# Substitutions in a nanobody designed against a SiaC family protein

The target is a SiaC family regulatory phosphoprotein domain-containing protein from a Flavobacteriales bacterium.

Target sequence: MQPFELTPTAKTPRVLLDPGRGVLELSGSSIHENADRFFRPLFDQVRAYLTAPQRTTTVRIELEYFNSSSAKYLLDLLRIVDDGHTGGLTSATLEWAYRADDLDMREAGEDFRGLLDMPVRLVQRRS

Starting nanobody (VHH) sequence: QVQLVQSGGGLVQAGGSLRLSCAASVRDFRHYEVGWYRQAPGKQRELVADIMLGIFTNYADSGKGRFTISRDNAKNTVYLQMNRLKPEDTAVYYCHAANLLNSDDQAWGQGTQVTVSS

The two are predicted to dock like this:
Amino acid sequence: MQPFELTPTAKTPRVLLDPGRGVLELSGSSIHENADRFFRPLFDQVRAYLTAPQRTTTVRIELEYFNSSSAKYLLDLLRIVDDGHTGGLTSATLEWAYRADDLDMREAGEDFRGLLDMPVRLVQRRS
Amino acid sequence: QVQLVQSGGGLVQAGGSLRLSCAASVRDFRHYEVGWYRQAPGKQRELVADIMLGIFTNYADSGKGRFTISRDNAKNTVYLQMNRLKPEDTAVYYCHAANLLNSDDQAWGQGTQVTVSS
């Protein structure tokens, strides 16, 4: 399976799926009105990775601005990985990054921990 | 099952402010997506604003810049702050909550009238 990459824009996030390392990275902003059109291809890529995944998978998330629609699609994406984790296909971990001065973003990471079975590691970045 | 009780609303002059409240009867309200909708006479119910997990928001163009949605998890309550109200904001406002873990667990509030006089 080849790596999947999307370059960020002002309205869409950066994406990297590196199947050789078992790493999924998503960062930046998602404020466009058609979240389904953006996220559906990414769901397909992650499902394809999970047919022959690495023993460990790391998901790294670092958000700037997400609207609620994009956050729902992000949760759906994370649940695809989480199902692979609970099904024993891979040992997955979510690394949720937040700036030191953004305690609301830290709390959002705690909320995602309550919605997922895979471990969630909160990672503080410098402000 | 989530149950929602709304408060706030009423009659206000154009340019005024109101805060609507939507209180929930569940323990894990933070796991619900919550939205405010409105329905004017003869119109379909439309989204005004919604919030997921405390920080992920969306606003309809009609209220953008004037309306703010927020959540107080300690009180299991979501608020809609409406500023610089206009007569066209007159409607019945409803909150809606849906459990992110179980889509069958959802409910509407009873509705509250907002009337903005010119």
């Amino acid at each position: 399976m080849q790596p999947f990459e999307l370059t960020p824009t002002a309205k869409t996030p950066r994406v990297l799926l590196d199947p050789g390392r078992g790493v999924l990275e998503l960062s930046g902003s998602s404020i466009h009105e058609n979240a389904d059109r953006f996220f559906r291809p990414l769901f397909d890529q992650v499902r394809a990775y999970l047919t022959a995944p690495q023993r460990t998978t790391t998901v790294r998330i670092e958000l700037e601005y997400f609207n609620s629609s994009s956050a729902k699609y992000l949760l759906d994406l994370l649940r695809i990985v989480d199902d692979g984790h609970t099904g024993g296909l891979t040992s997955a971990t979510l690394e949720w990054a937040y700036r030191a001065d953004d305690l609301d973003m830290r709390e959002a990471g705690e909320d995602f921990r309550g919605l997922l079975d895979m471990p969630v590691r909160l990672v503080q970045r410098r402000s | 099952q989530v149950q929602l009780v709304q408060s706030g609303g009423g009659l206000v002059q154009a340019g005024g402010s109101l805060r609507l409240s939507c209180a929930a009867s569940v323990r894990d309200f933070r796991h619900y997506e919550v939205g405010w909708y409105r329905q004017a006479p003869g119109k379909q119910r439309e989204l005004v604003a919604d919030i997921m997990l405390g920080i992920f928001t969306n606003y309809a163009d009609s209220g953008k810049g004037r309306f703010t949605i927020s959540r107080d998890n300690a009180k299991n309550t979501v608020y809609l702050q409406m500023n610089r109200l206009k007569p066209e904001d007159t409607a019945v406002y409803y909150c809606h909550a849906a459990n992110l873990l179980n889509s069958d667990d959802q409910a509407w509030g009873q509705g509250t009238q907002v009337t903005v006089s010119s």

The site was mostly helical, taking in the target's Ser68 to Arg79 and Asp104 to Leu115, along with nearby Leu63 and Phe66. All three of the binder's CDR loops reached it. Residues are numbered sequentially along each chain, not by an antibody scheme. Every structure and binding outcome here was computed, and none was measured.

## Round 1: L53Y and F56W

In the binder's CDR2, Leu53 lay against the target's Asp111, Phe112 and Leu115, while Phe56 sat among its Leu63, Phe66, Ala71, Trp96, Ala108 and Phe112. In terms of predicted binding, the pair was a large step backward from the starting design. No reliable complex emerged. Both side chains grew, so crowding was plausible, but neither could be singled out.

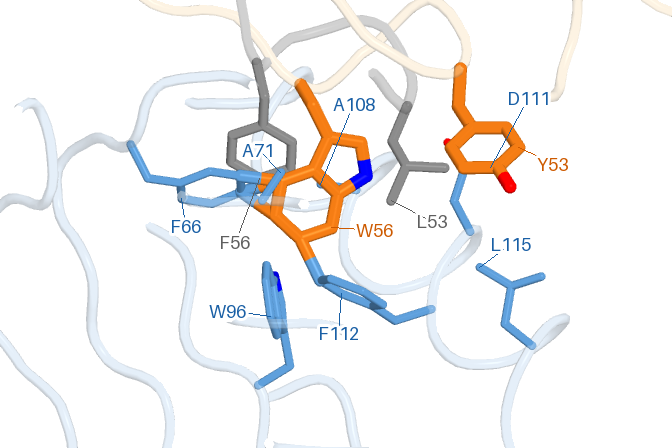
L53Y and F56W near the target's Phe66, Phe112 and Leu115, with old side chains in gray, new ones in orange and target residues in blue. Dashes in these pictures mark polar contacts in a single prediction; the text counts only contacts that most of the models share.

## Round 2: L101Y

The binder's Leu101, in CDR3, touched the target's Leu115. According to the prediction, L101Y made the binder much worse at holding the target. Its placement became uncertain, perhaps because a rigid ring fitted poorly where a branched side chain had been.

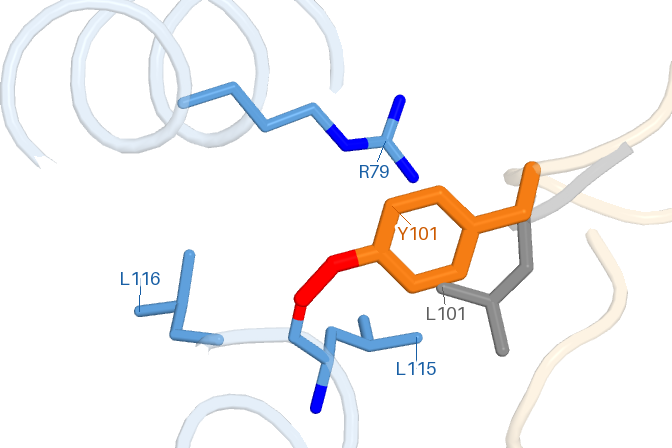
L101Y with the target's Arg79, Leu115 and Leu116.

## Round 3: E33D and F56W

The binder's Glu33, in CDR1, rested on the target's Lys72 and formed a salt bridge with it, while Phe56 occupied its hydrophobic pocket. The substitutions yielded a binder predicted to grip far less firmly than the starting design. No dependable binding mode appeared. Aspartate keeps the charge with less reach, but the tryptophan alone might have been responsible.

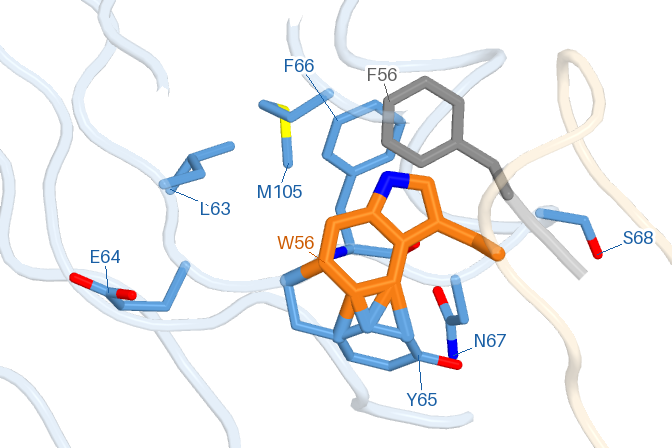
F56W with the target's Leu63, Phe66, Ser68 and Met105.

## Round 4: D50H and F56Y

The binder's Asp50, in CDR2, hydrogen-bonded to the target's Ser68, close to the pocket holding Phe56. The binder with both substitutions was expected to bind much less avidly than the starting design. The model could not settle on a complex. A disturbed hydrogen bond, a hydroxyl in a nonpolar pocket, or both could have been the cause.

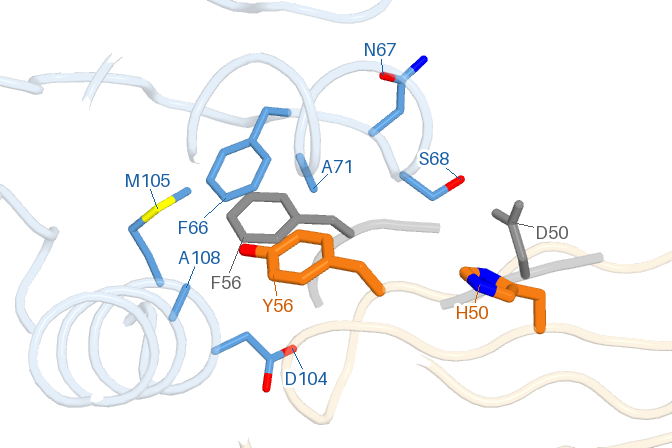
D50H and F56Y with the target's Phe66, Ser68 and Ala71.

## Round 5: T57S

The binder's Thr57, also in CDR2, shared a backbone-to-backbone hydrogen bond with the target's Ser68. Against the starting design, the predicted binding of T57S was judged far worse. Ser57 only grazed the target's Asn67 and Ser68, and the bond was gone. Threonine's branched side chain favors an extended backbone, so it may have held the loop in position.

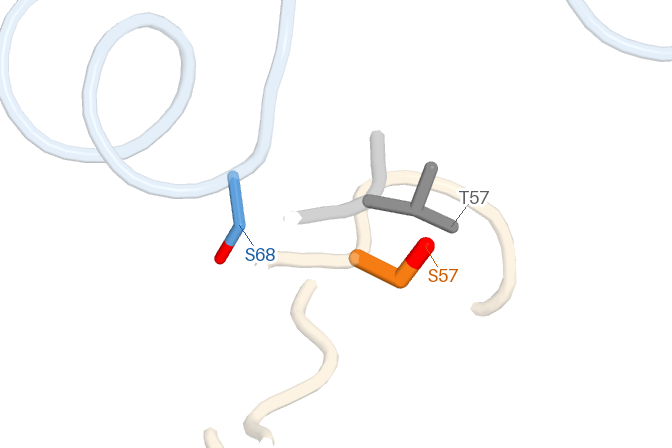
T57S with the target's Ser68.

## Round 6: R30K and N58Q

The binder's Arg30, in CDR1, formed a salt bridge with the target's Asp111, and its Asn58, in CDR2, just brushed the target's Ser68 and Ser69. In terms of predicted binding, the pair was an improvement over the starting design, and both were carried forward.

Gln58 hydrogen-bonded to both serines, including the backbone of Ser69. Lys30 made no lasting contact, and the binder's His31 left the target's Gly114. Glutamine's longer reach may have outweighed those losses, though neither substitution was tested alone.

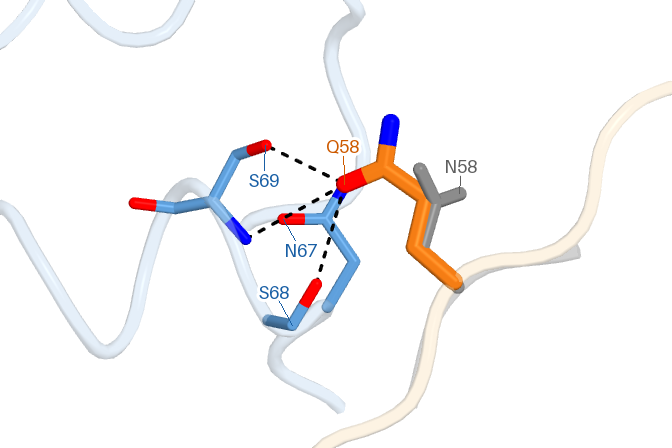
N58Q with the target's Asn67, Ser68 and Ser69.

## Round 7: L101F

The binder's Leu101 still leaned on the target's Leu115. According to the prediction, L101F made the binder much worse at holding the target than the best design so far. It had no trustworthy placement. Since phenylalanine fared like tyrosine, the ring's shape looked a likelier problem than the hydroxyl.

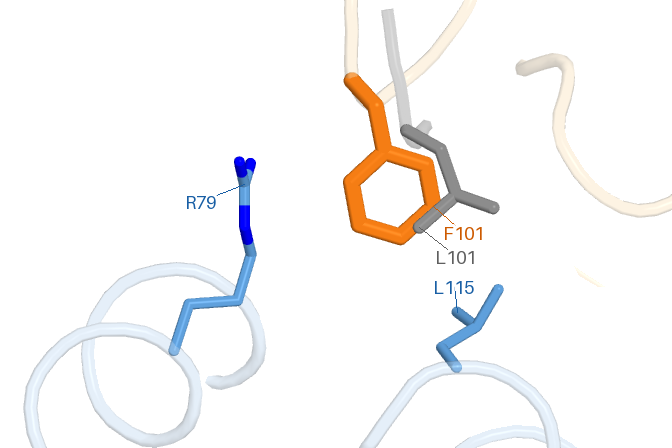
L101F with the target's Arg79 and Leu115.

## Round 8: F56Y

The binder's Phe56 now contacted the target's Leu63, Phe66, Ser68, Ala71, Ala108 and Phe112. F56Y yielded a binder predicted to grip far less firmly than the best design so far. No convincing complex formed. A hydroxyl was the only addition, suggesting that the pocket lacked either room or a polar partner for it.

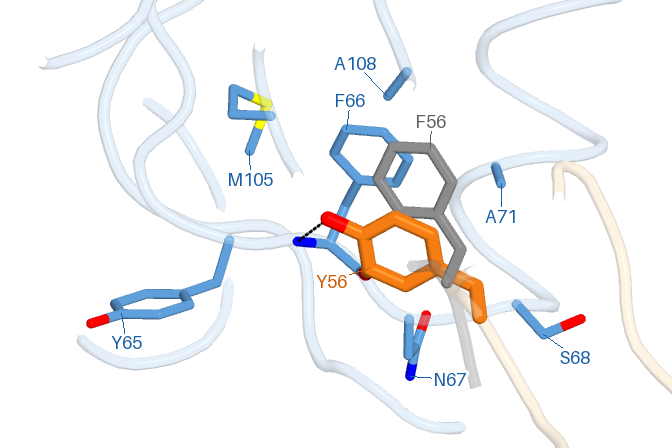
F56Y with the target's Phe66, Ala71 and Ala108.

## Round 9: L101E

This round returned to the binder's Leu101 and its contact with the target's Leu115. The binder with L101E was expected to bind much less avidly than the best design so far.

Glu101 still touched Leu115. The binder's Lys30 gained a salt bridge with the target's Asp111, while Gln58 lost its bond to Ser68. These shifts did not clearly explain so large a drop, though a carboxylate is a poor partner for leucine.

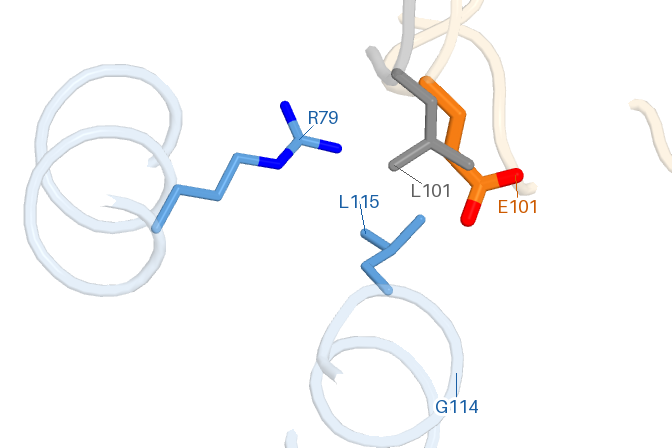
L101E with the target's Arg79, Gly114 and Leu115.

## Round 10: E33I and M52I

The binder's Glu33 paired with the target's Lys72, and its Met52, in CDR2, stretched across the target's Ala71, Lys72, Leu75 and Phe112. Against the best design so far, this variant's predicted binding was judged far worse. Its position could not be modelled reliably. Removing a charge and shortening a well-buried side chain were both possible causes.

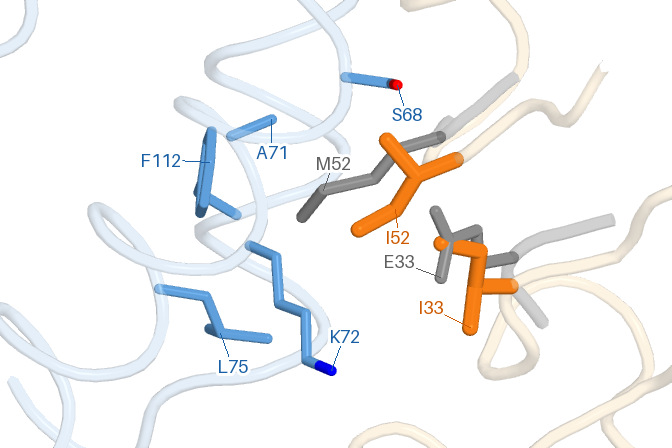
E33I and M52I with the target's Ala71, Lys72, Leu75 and Phe112.

## Round 11: M52I

Here the binder's Met52, with those same contacts, was replaced alone. In terms of predicted binding, M52I was a large step backward from the best design so far.

Ile52 reached only the target's Ser68 and Lys72. The binder's Leu53 lost Leu115, Phe56 lost Phe112, and Gln58 lost its bond to Ser68, although Lys30 came to touch Asp111. Methionine's long, flexible chain probably filled a space that isoleucine could not, helping to seat its neighbors.

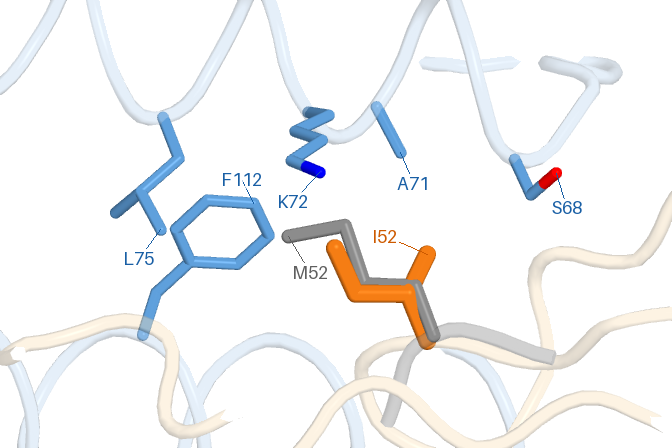
M52I with the target's Ser68, Lys72, Leu75 and Phe112.

## Round 12: H31F and L53K

The binder's His31, in CDR1, touched the target's Leu115, and its Leu53 covered Asp111, Phe112 and Leu115. According to the prediction, the pair made the binder much worse at holding the target than the best design so far. No credible complex resulted. Despite the nearby Asp111, lysine may have been ill suited to this largely nonpolar patch, but H31F could also have contributed.

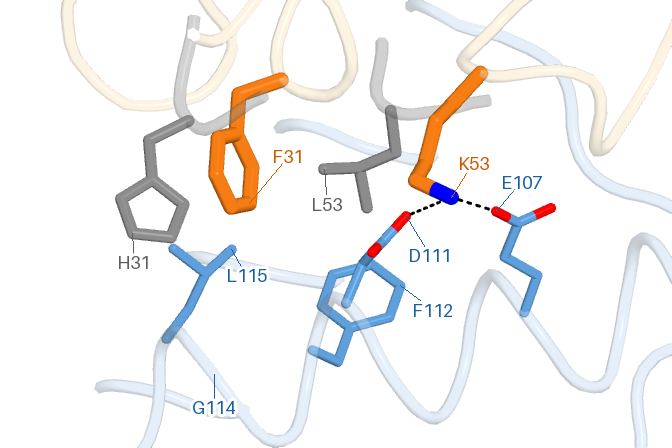
H31F and L53K with the target's Asp111, Phe112 and Leu115.

## Round 13: F56E

The binder's Phe56 filled the pocket lined by the target's Leu63, Phe66 and Phe112. F56E yielded a binder predicted to grip far less firmly than the best design so far. The model found no firm arrangement, probably because aromatic packing was traded for a charge that is costly to bury.

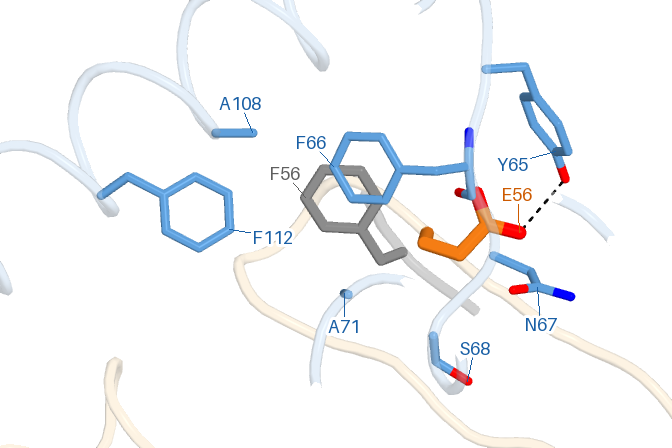
F56E with the target's Phe66, Ala71, Ala108 and Phe112.

## Round 14: L53F

The binder's Leu53 lay over the target's Asp111, Phe112 and Leu115. The binder with L53F was expected to bind more avidly than the best design so far, and the substitution was kept.

Phe53 retained the same partners. The binder's Leu101 gained contact with the target's Arg79, while Gln58 lost its bond to Ser68. A broader nonpolar face probably covered the patch better. The similar tyrosine had been tried only alongside F56W, so its own effect remained unknown.

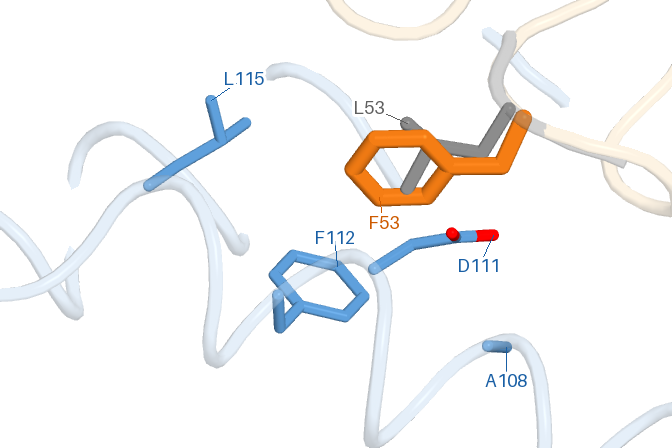
L53F with the target's Asp111, Phe112 and Leu115.

## Round 15: E33F

The binder's Glu33 still held its salt bridge with the target's Lys72. Against the best design so far, the predicted binding of E33F was judged better, and it was carried forward.

Phe33 rested against the target's Ser68 and Lys72. The binder's Leu100 also reached Lys72, while Gln58 lost its bond to the Ser69 backbone. Lysine has a long hydrocarbon stem, and covering it may have been worth more than the charge pair.

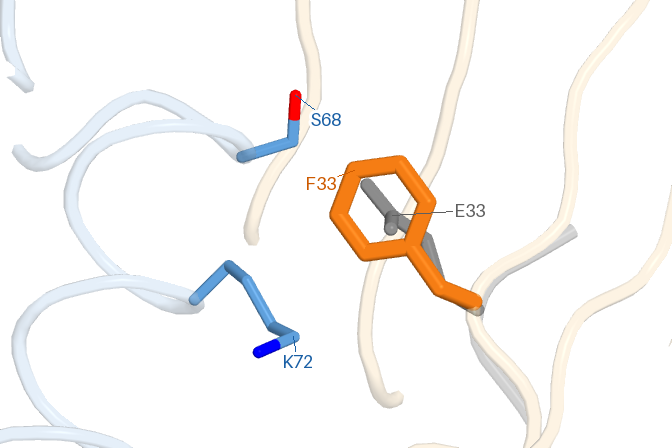
E33F with the target's Ser68 and Lys72.

## Round 16: F33W and L100Y

The binder's Phe33 touched the target's Ser68 and Lys72, and its Leu100, in CDR3, touched Lys72, Leu75 and Leu115. In terms of predicted binding, the pair was a step backward from the best design so far. Trp33 lost Ser68 and Tyr100 lost Lys72. The bulkier rings may have fitted less well around the lysine, though their effects could not be separated.

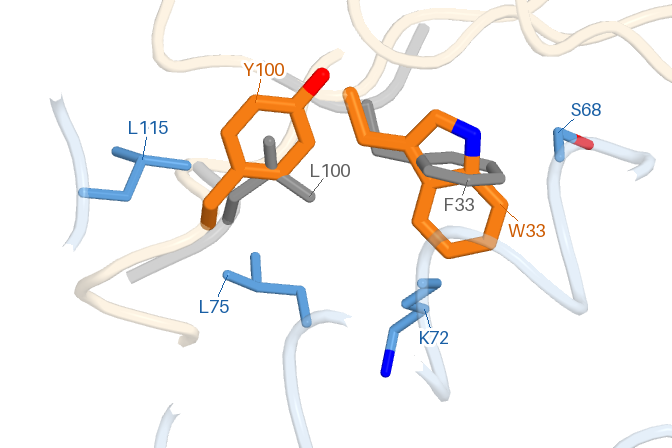
F33W and L100Y with the target's Ser68, Lys72, Leu75 and Leu115.

## Round 17: F33Y and F56W

The binder's Phe33 sat by the target's Ser68 and Lys72, and its Phe56 among Leu63, Phe66, Ala71, Ala108 and Phe112. According to the prediction, the pair made the binder much worse at holding the target than the best design so far.

Tyr33 kept the same partners, but Trp56 shifted to the target's Tyr65, Phe66, Asp104, Met105 and Ala108. The binder's Ile55 lost Met105 and Ala108, and Met52 lost Phe112, although Gln58 gained a backbone hydrogen bond with Ser68. This suggested that tryptophan was too large for the pocket, but it was never tested alone.

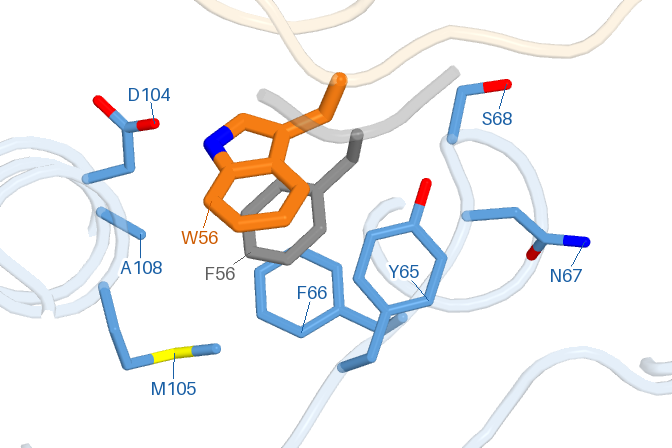
F56W with the target's Tyr65, Phe66, Asp104, Met105 and Ala108.

## The best design and what this target wants

The best design came from round 15 and carried R30K, E33F, L53F and N58Q. It was predicted to bind far better than the starting design, with a confidently modelled interface.

Final sequence: QVQLVQSGGGLVQAGGSLRLSCAASVRDFKHYFVGWYRQAPGKQRELVADIMFGIFTQYADSGKGRFTISRDNAKNTVYLQMNRLKPEDTAVYYCHAANLLNSDDQAWGQGTQVTVSS

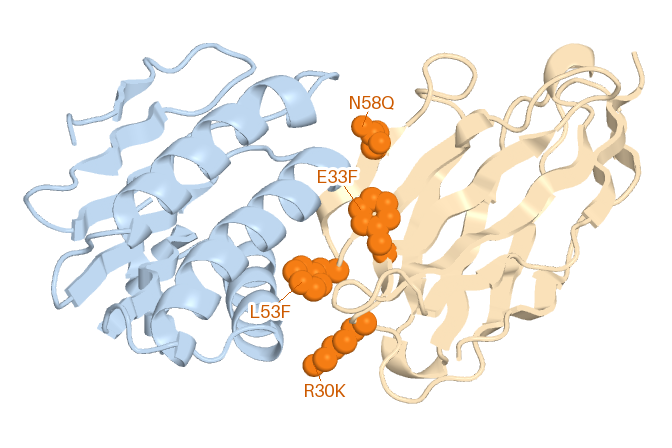
The final complex, with the target in pale blue, the binder in pale orange and side chains that differ from the start as orange spheres.

The predictions favor a closely fitted hydrophobic core built on the binder's CDR2: phenylalanine at 56 in the pocket by the target's Phe66, flexible methionine at 52, and phenylalanine at 53 over Phe112 and Leu115. Around that core, they favor phenylalanine at 33 against the target's Lys72 and leucines at 100 and 101 beside Leu115. The binder's Ile55, against Met105 and Ala108, was never varied.

Along the polar edge, they favor threonine at 57 for its backbone bond to the target's Ser68. Asp50 and Gln58 also supplied hydrogen bonds there, though neither was tested alone.

The predictions argue against a hydroxyl, a charge or probably extra bulk at 56, isoleucine at 52, serine at 57, and rings or a negative charge at 101. The starting salt bridges at 30 and 33 were dispensable in these models, which generally favored well-fitted nonpolar contact.